Q: The target is an archaeal protein containing a Phage-Barnase-EndoU-ColicinE5/D-RelE like nuclease 2 domain: MTYIFEITDKNKKKIHLTTERLKHIQRHPRMHDPIENIKDALKNPLTIRIEDDESVLYFYKEFKQMPQSERYLLVSVKYLKEEGFVVTSFFTNRITGETWKTK

The binder is a nanobody, numbered sequentially along its chain: EVQLQASGGGLVQPGGSLRLSCAASGIILRYYVMSWYRQAPGKQREVVATIIGESTTSYQDSVEGRFTISRDMAKNTVYLQMNSLKPEDTAVYFCNAEGLTFLGPDYWGQGTQVTVSS

Co-folded model of the target and the binder:
């Protein structure tokens, strides 16, 4: 087991962040120490969005202290069964996709 | 086999423009986070622009407002429109594909040289 954390998201599902994924995330601007921000977005998101792939959810958290171009932290999570894996995370300028609702 | 082919580099004067292209084969762009990176001599490779979905983008501070990342799903191609180029934009530019919907290795294209000089 080579993960940084295992956390329960807003929807009571386990989400993992692996060491490998953290290294990919840290390549993005302003993501050199992202772990607590990622956890916050997973537990207390502003909104959760979905697009074409229903197995992927996009958690957005607003950071009002950031400039508008970096206002939102995106955390994308791929769900395989009852658990999810953080795929990537970075700051972005907007929230897109459809609002996800529990089915 | 996954291949990313970057092209469109060249020599331009300050203030000029270039459009880089990254043609992908062996992957479907919808399922990837696509990024442009650059590396100047003696420096570490750094992310310049990233796109996910239709319009979810992120830019390095030094290029925001000047560079635009976009993609064409029909051509399976990612673009970087570079305007108002400066000497400090001189670097080899690389495209990168990172899985969006699955955990797997990322893929790198060959670099294309951009040189901004008088």
């Amino acid at each position: 087991m080579t993960y940084i954390f295992e956390i329960t998201d807003k929807n009571k599902k386990k989400i993992h962040l692996t060491t490998e994924r953290l290294k990919h995330i840290q390549r993005h601007p302003r993501m050199h120490d992202p772990i607590e921000n990622i956890k916050d977005a997973l537990k207390n998101p502003l909104t959760i969005r979905i697009e074409d792939d229903e197995s992927v959810l996009y958690f957005y958290k607003e950071f009002k202290q950031m400039p508008q171009s970096e206002r939102y932290l995106l955390v994308s999570v791929k769900y395989l069964k009852e658990e999810g894996f953080v795929v990537t995370s970075f700051f972005t300028n907007r929230i897109t996709g459809e609002t996800w609702k529990t089915k | 086999e996954v291949q990313l082919q970057a092209s469109g580099g060249g020599l331009v004067q300050p203030g000029g423009s270039l459009r880089l292209s990254c043609a992908a084969s062996g992957i479907i762009l919808r399922y990837y986070v696509m990024s442009w990176y650059r590396q100047a001599p003696g420096k570490q490779r750094e992310v310049v622009a990233t796109i996910i979905g239709e319009s979810t983008t992120s830019y390095q501070d030094s290029v925001e407002g000047r560079f635009t990342i976009s993609r064409d799903m029909a051509k399976n191609t990612v673009y970087l429109q570079m305007n108002s180029l400066k000497p400090e934009d001189t670097a080899v530019y690389f495209c990168n594909a990172e899985g969006l919907t699955f955990l797997g290795p990322d893929y790198w294209g060959q670099g294309t040289q951009v040189t901004v000089s008088s």

How does it sit?

A: Its CDR2 lies against target Phe90 and Thr92. CDR3 covers target strand residues including Val56, Tyr58, Phe85 and Val87, and reaches helix residues Arg21, His24 and Arg27. Binder Arg30 in CDR1 pairs with target Asp52, and framework Asp61 with target Arg30. All structures and binding effects here are computed predictions, not measurements.

Q: What does T57V do in CDR2?

A: The variant is inferior to the starting design by the score. Binder Thr57 only grazes target Thr92 and Asn93, and valine adds faint touches with Ser69 and Phe91. It keeps the shape but lacks the hydroxyl, though these light contacts do not explain the drop.

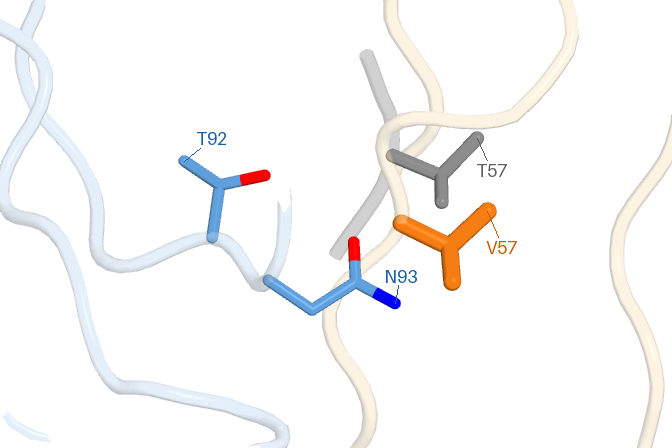
T57V near target Thr92 and Asn93, with the old side chain gray, the new one orange and target residues blue. Each close-up shows one of several predicted models, with close polar atoms joined by dashes; only those that persist from model to model count as bonds in the text.

Q: And F102P, in CDR3?

A: It outperforms the start in silico by a wide margin and becomes the incumbent, the design that later replacements build on. Phenylalanine hardly reaches target Val87, whereas proline rests on Met1 and Phe85. The pose shifts: binder Thr50 gains target His28 and binder Thr56 gains Phe90, while binder Val47 leaves His28 and Pro29. Proline may stiffen the loop in a shape that seats the whole binder better.

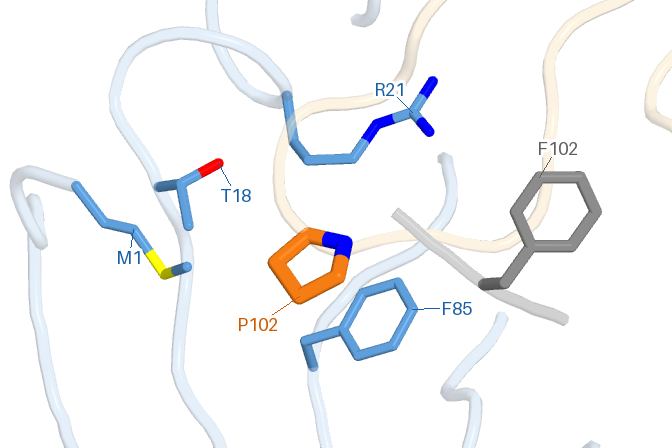
F102P with target Met1, Thr18, Arg21 and Phe85, the earlier binder overlaid on the variant's pose.

Q: What about Y31F in CDR1?

A: The score is essentially unchanged, so the incumbent stays. Either ring just brushes target Asp53, suggesting that the hydroxyl contributes little.

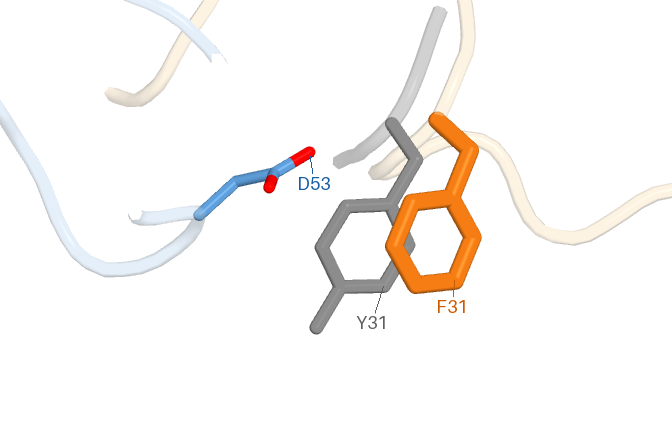
Y31F beside target Asp53.

Q: How does T50M fare in CDR2?

A: It underperforms badly in silico. Methionine meets target His28 and Phe90 just as threonine does, but binder Tyr37 stops packing against target Arg27. The longer side chain may hold the surfaces apart.

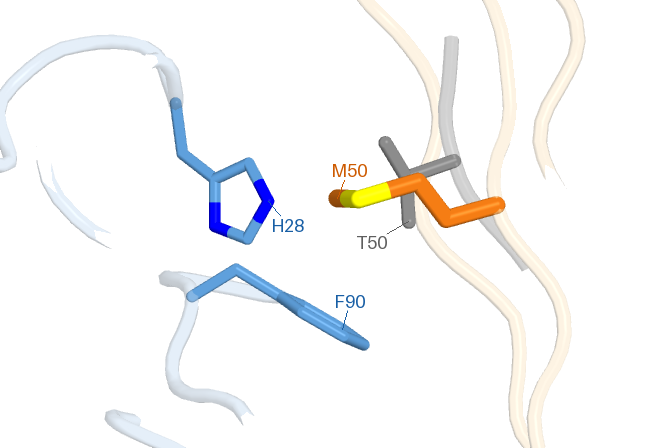
T50M with target His28 and Phe90.

Q: Suppose V33S in CDR1 comes with G104E in CDR3?

A: By the score, the pair is inferior. Binder Val33 skims target Val87 and Thr88, serine only Thr88, and position 104 has no lasting contact either way. Hydrogen bonds from binder Tyr37 to target Arg27 and binder Glu98 to target His24 disappear. Neither replacement can be singled out.

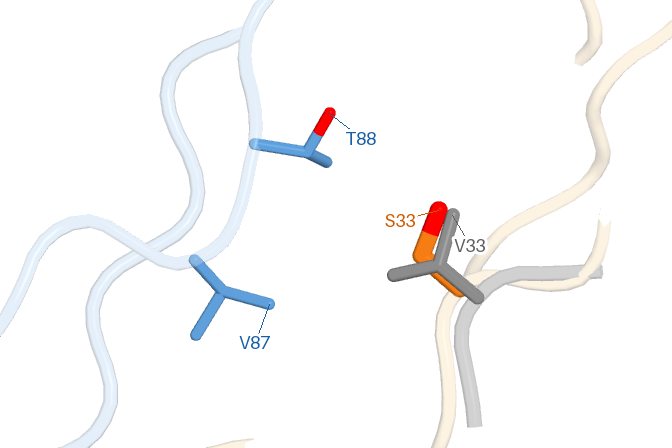
V33S near target Val87 and Thr88.

Q: What happens with L100V in CDR3?

A: This variant underperforms the incumbent in silico. Both side chains lie against target Lys78 and Val87, so the partners offer no explanation. Perhaps the shorter valine covers that nonpolar surface less fully.

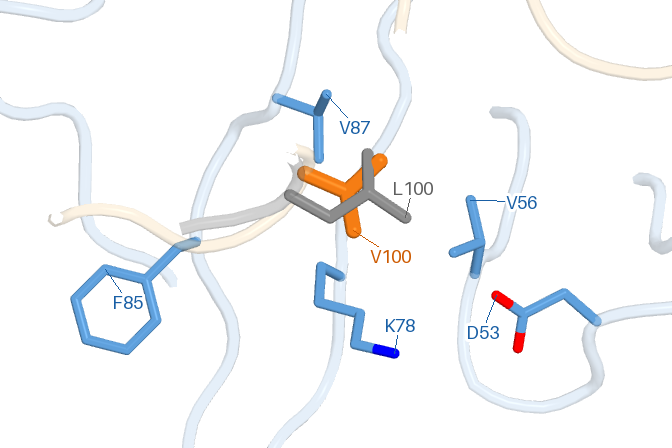
L100V among target Asp53, Val56, Lys78, Phe85 and Val87.

Q: And G99A next door?

A: It comes out about level in silico and is not kept. Glycine's backbone hydrogen bond to target Arg21 fades to a light touch with alanine, so that bond alone seems dispensable.

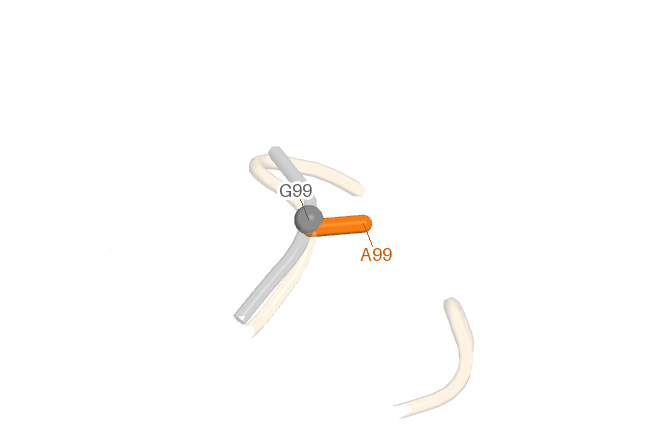
G99A, with no target residue close enough to draw.

Q: What about I52T with S55G, both in CDR2?

A: The variant is far inferior by the score, and its placement on the target becomes uncertain. In the incumbent, binder Ile52 nestles against target Tyr58 and Phe90, and binder Ser55 hydrogen-bonds to target Arg94. Losing nonpolar bulk, losing that hydroxyl or loosening the loop could each contribute.

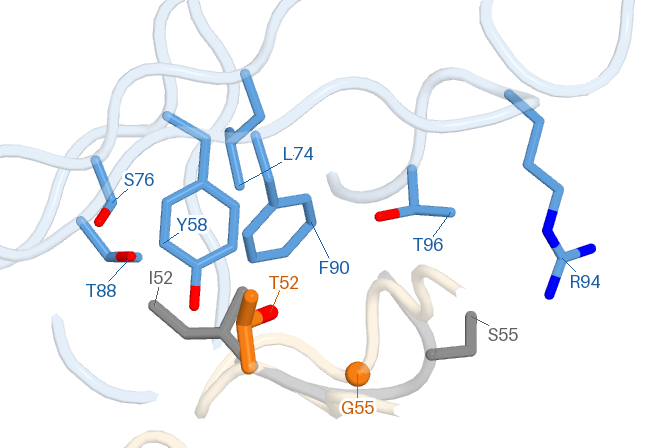
I52T and S55G overlaid on the earlier design's pose, with target Tyr58, Leu74, Phe90 and Arg94.

Q: How about T50S with G104D?

A: The score hardly moves, and the incumbent stands. Serine only grazes target His28 and Phe90, where threonine packs, and Asp104, like glycine, finds no stable partner. Unless the effects cancel, position 50 tolerates shrinking better than growing.

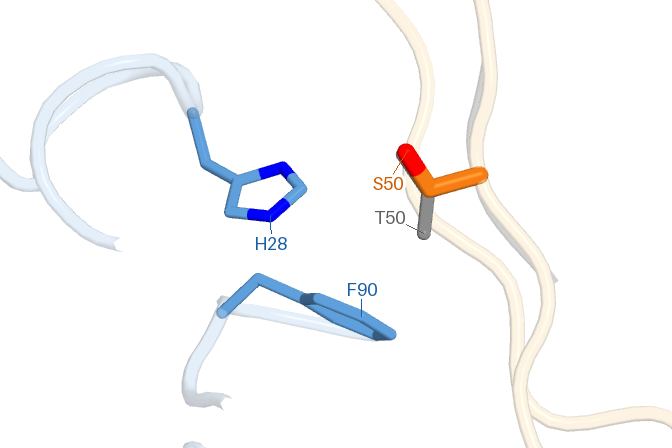
T50S with target His28 and Phe90.

Q: What does E54R do in CDR2?

A: It is superior by the score and is carried forward. Arginine keeps the backbone hydrogen bond to target Glu51, packs against that residue, and forms salt bridges with target Asp52 and Glu98. This patch is acidic, so exchanging a negative charge for a positive one plausibly turns repulsion into attraction.

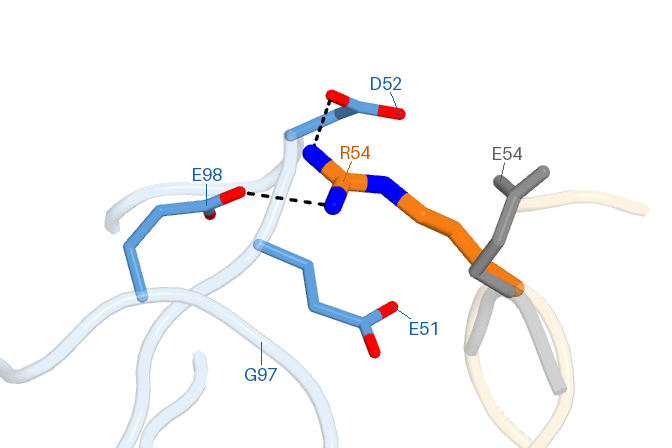
E54R with target Glu51, Asp52, Gly97 and Glu98.

Q: What about T57P?

A: In silico it underperforms heavily. Proline keeps the backbone hydrogen bond that Thr57 now makes to target Thr92 and adds packing on Arg94. However, binder Gly99 and Thr101 lose their backbone bonds to target Arg21. Since valine also fares worse, threonine's hydroxyl may matter, and proline's rigidity may additionally disturb the fit.

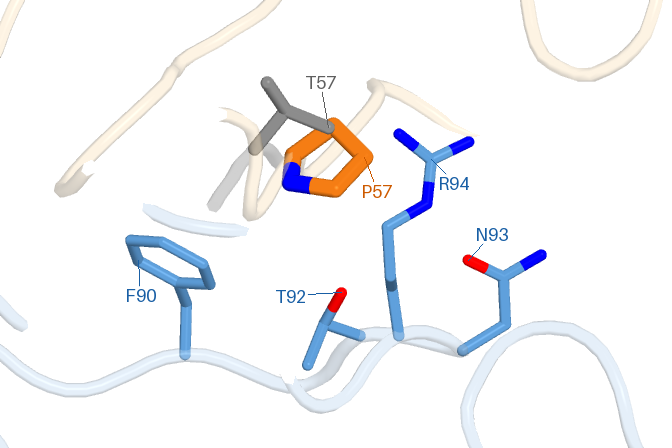
T57P with target Phe90, Thr92, Asn93 and Arg94.

Q: And S55D together with T56I in CDR2?

A: The pair outperforms the incumbent in silico and takes its place. Aspartate turns serine's hydrogen bond with target Arg94 into a salt bridge, despite sitting near the like-charged target Glu51. Isoleucine gives up threonine's hydrogen bonds to target Tyr60 and Thr96, keeps Phe90 and Thr92, and adds Tyr58 and Leu74, a largely hydrophobic patch. Both make chemical sense, but their shares cannot be separated.

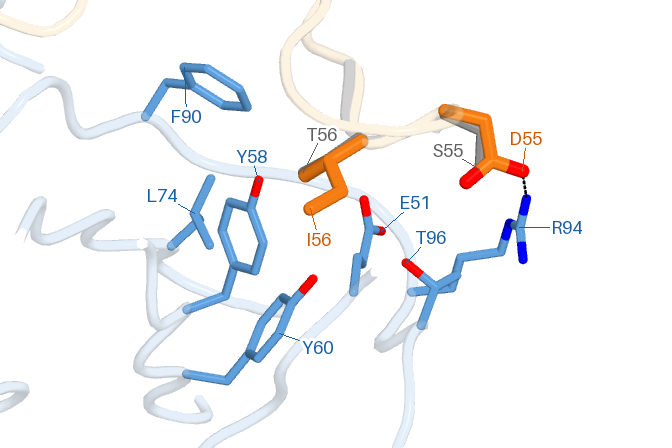
S55D and T56I with target Glu51, Tyr58, Tyr60, Leu74, Phe90 and Arg94.

Q: How does L103F do in CDR3?

A: It roughly ties by the score and is set aside. Leucine lies on target Met1, and the ring also reaches Phe85. Binder Pro102 meanwhile loses its backbone hydrogen bond to target Thr18, one of several shifts that may offset the gain.

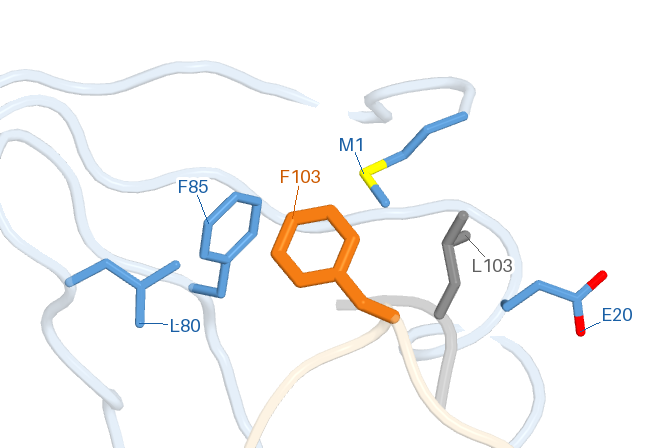
L103F with target Met1, Glu20, Leu80 and Phe85.

Q: What about S58G in CDR2?

A: There is no real difference in silico, so serine stays. It packs against target Phe90, while glycine only skims Phe90 and Phe91. The serine side chain appears to add little.

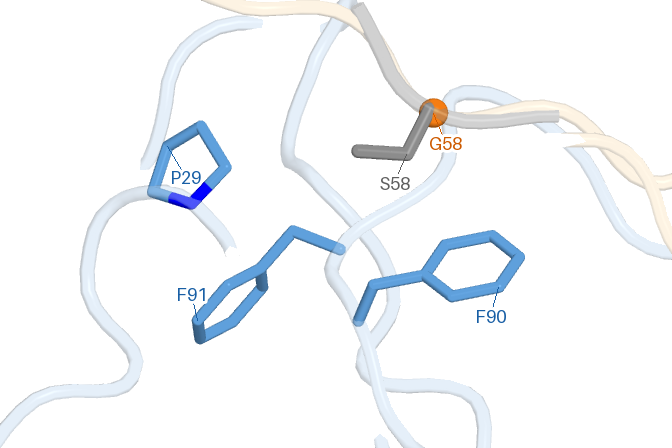
S58G near target Pro29, Phe90 and Phe91.

Q: Suppose I56V is combined with P102I?

A: That variant is greatly inferior by the score. Valine keeps target Phe90 and Thr92 but trades Tyr58 and Leu74 for Tyr60 and Thr96. Binder Ile102 still meets target Met1 and Phe85, but lacks proline's backbone bond to Thr18, and binder Gly99 and Thr101 lose theirs to Arg21. Reduced hydrophobic reach, a looser CDR3 or both could be responsible.

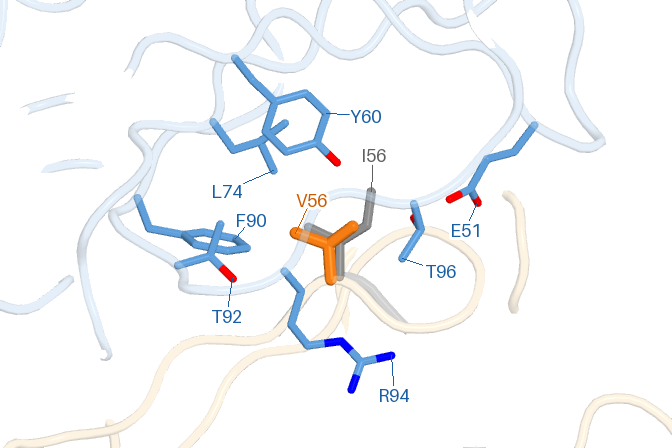
I56V with target Tyr60, Leu74, Phe90, Thr92 and Thr96.

Q: What does D106S do in CDR3?

A: The score stays about even, and the incumbent remains. Aspartate packs on target His24 and forms a salt bridge with Arg27, whereas serine holds no consistent contact. That bridge seems to count for little, perhaps because water competes for the charges.

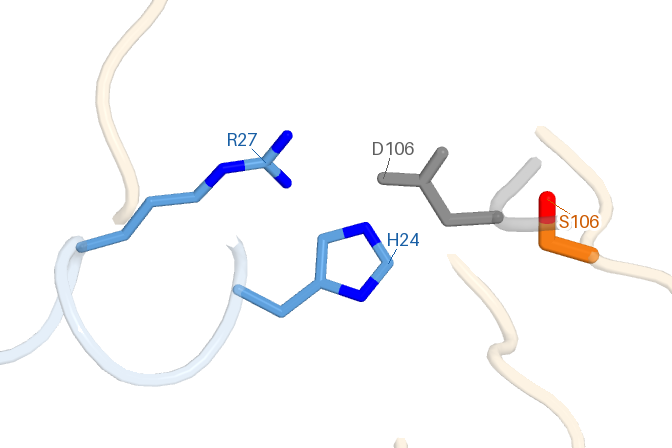
D106S with target His24 and Arg27.

Q: And S58L?

A: It underperforms sharply in silico. Leucine extends serine's contact with target Phe90 to His28 and Pro29, but binder Glu64 leaves target Ser69 and binder Asp106 stops packing on His24. Given that glycine is tolerated, the likely problem is bulk prying at the interface.

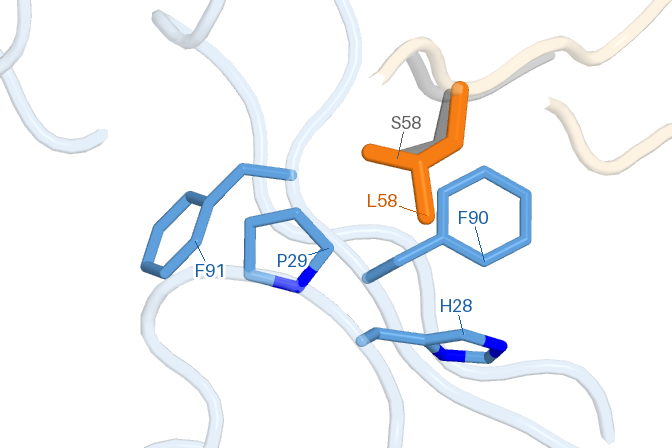
S58L with target His28, Pro29, Phe90 and Phe91.

Q: What about T50L?

A: By the score it is much inferior. Leucine has the same partners as threonine, target His28 and Phe90, so contacts alone do not explain it. Taken with methionine and serine, it suggests limited room here.

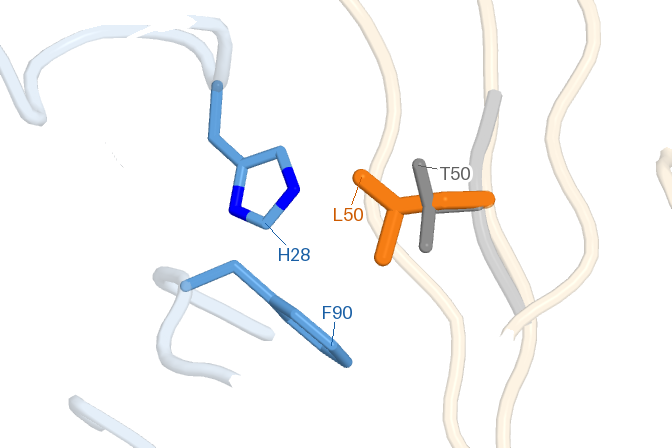
T50L with target His28 and Phe90.

Q: Which design is best overall?

A: The one carrying E54R, S55D, T56I and F102P, which is far superior to the start by the score and has a confidently predicted interface: EVQLQASGGGLVQPGGSLRLSCAASGIILRYYVMSWYRQAPGKQREVVATIIGRDITSYQDSVEGRFTISRDMAKNTVYLQMNSLKPEDTAVYFCNAEGLTPLGPDYWGQGTQVTVSS

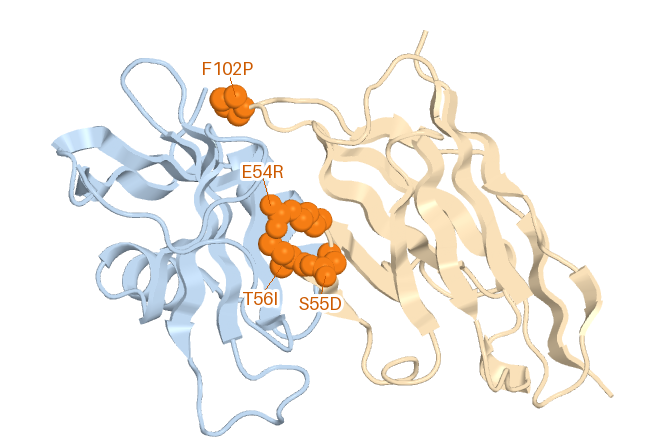
The whole final complex, target pale blue and binder pale orange, with side chains that differ from the start as orange spheres.

Q: What does this target want from a binder?

A: The predictions favor a CDR2 that covers the patch around target Tyr58, Leu74 and Phe90 with isoleucines at binder positions 52 and 56. Beside it, they favor complementary charges: Arg54 facing the target's acidic Glu51, Asp52 and Glu98, and Asp55 facing target Arg94. The evidence for 52, 55 and 56 comes only from paired replacements.

In CDR3, they favor proline at 102 against target Met1 and Phe85, and leucine over valine at 100 against target Val87. Binder positions 31, 99, 103 and 106 tolerate the replacements tried without improving.

Threonine is preferred to valine or proline at binder position 57. Above all, the predictions favor keeping binder positions 50 and 58 small: bulky side chains near target His28 and Phe90 fare much worse, even when they add contacts.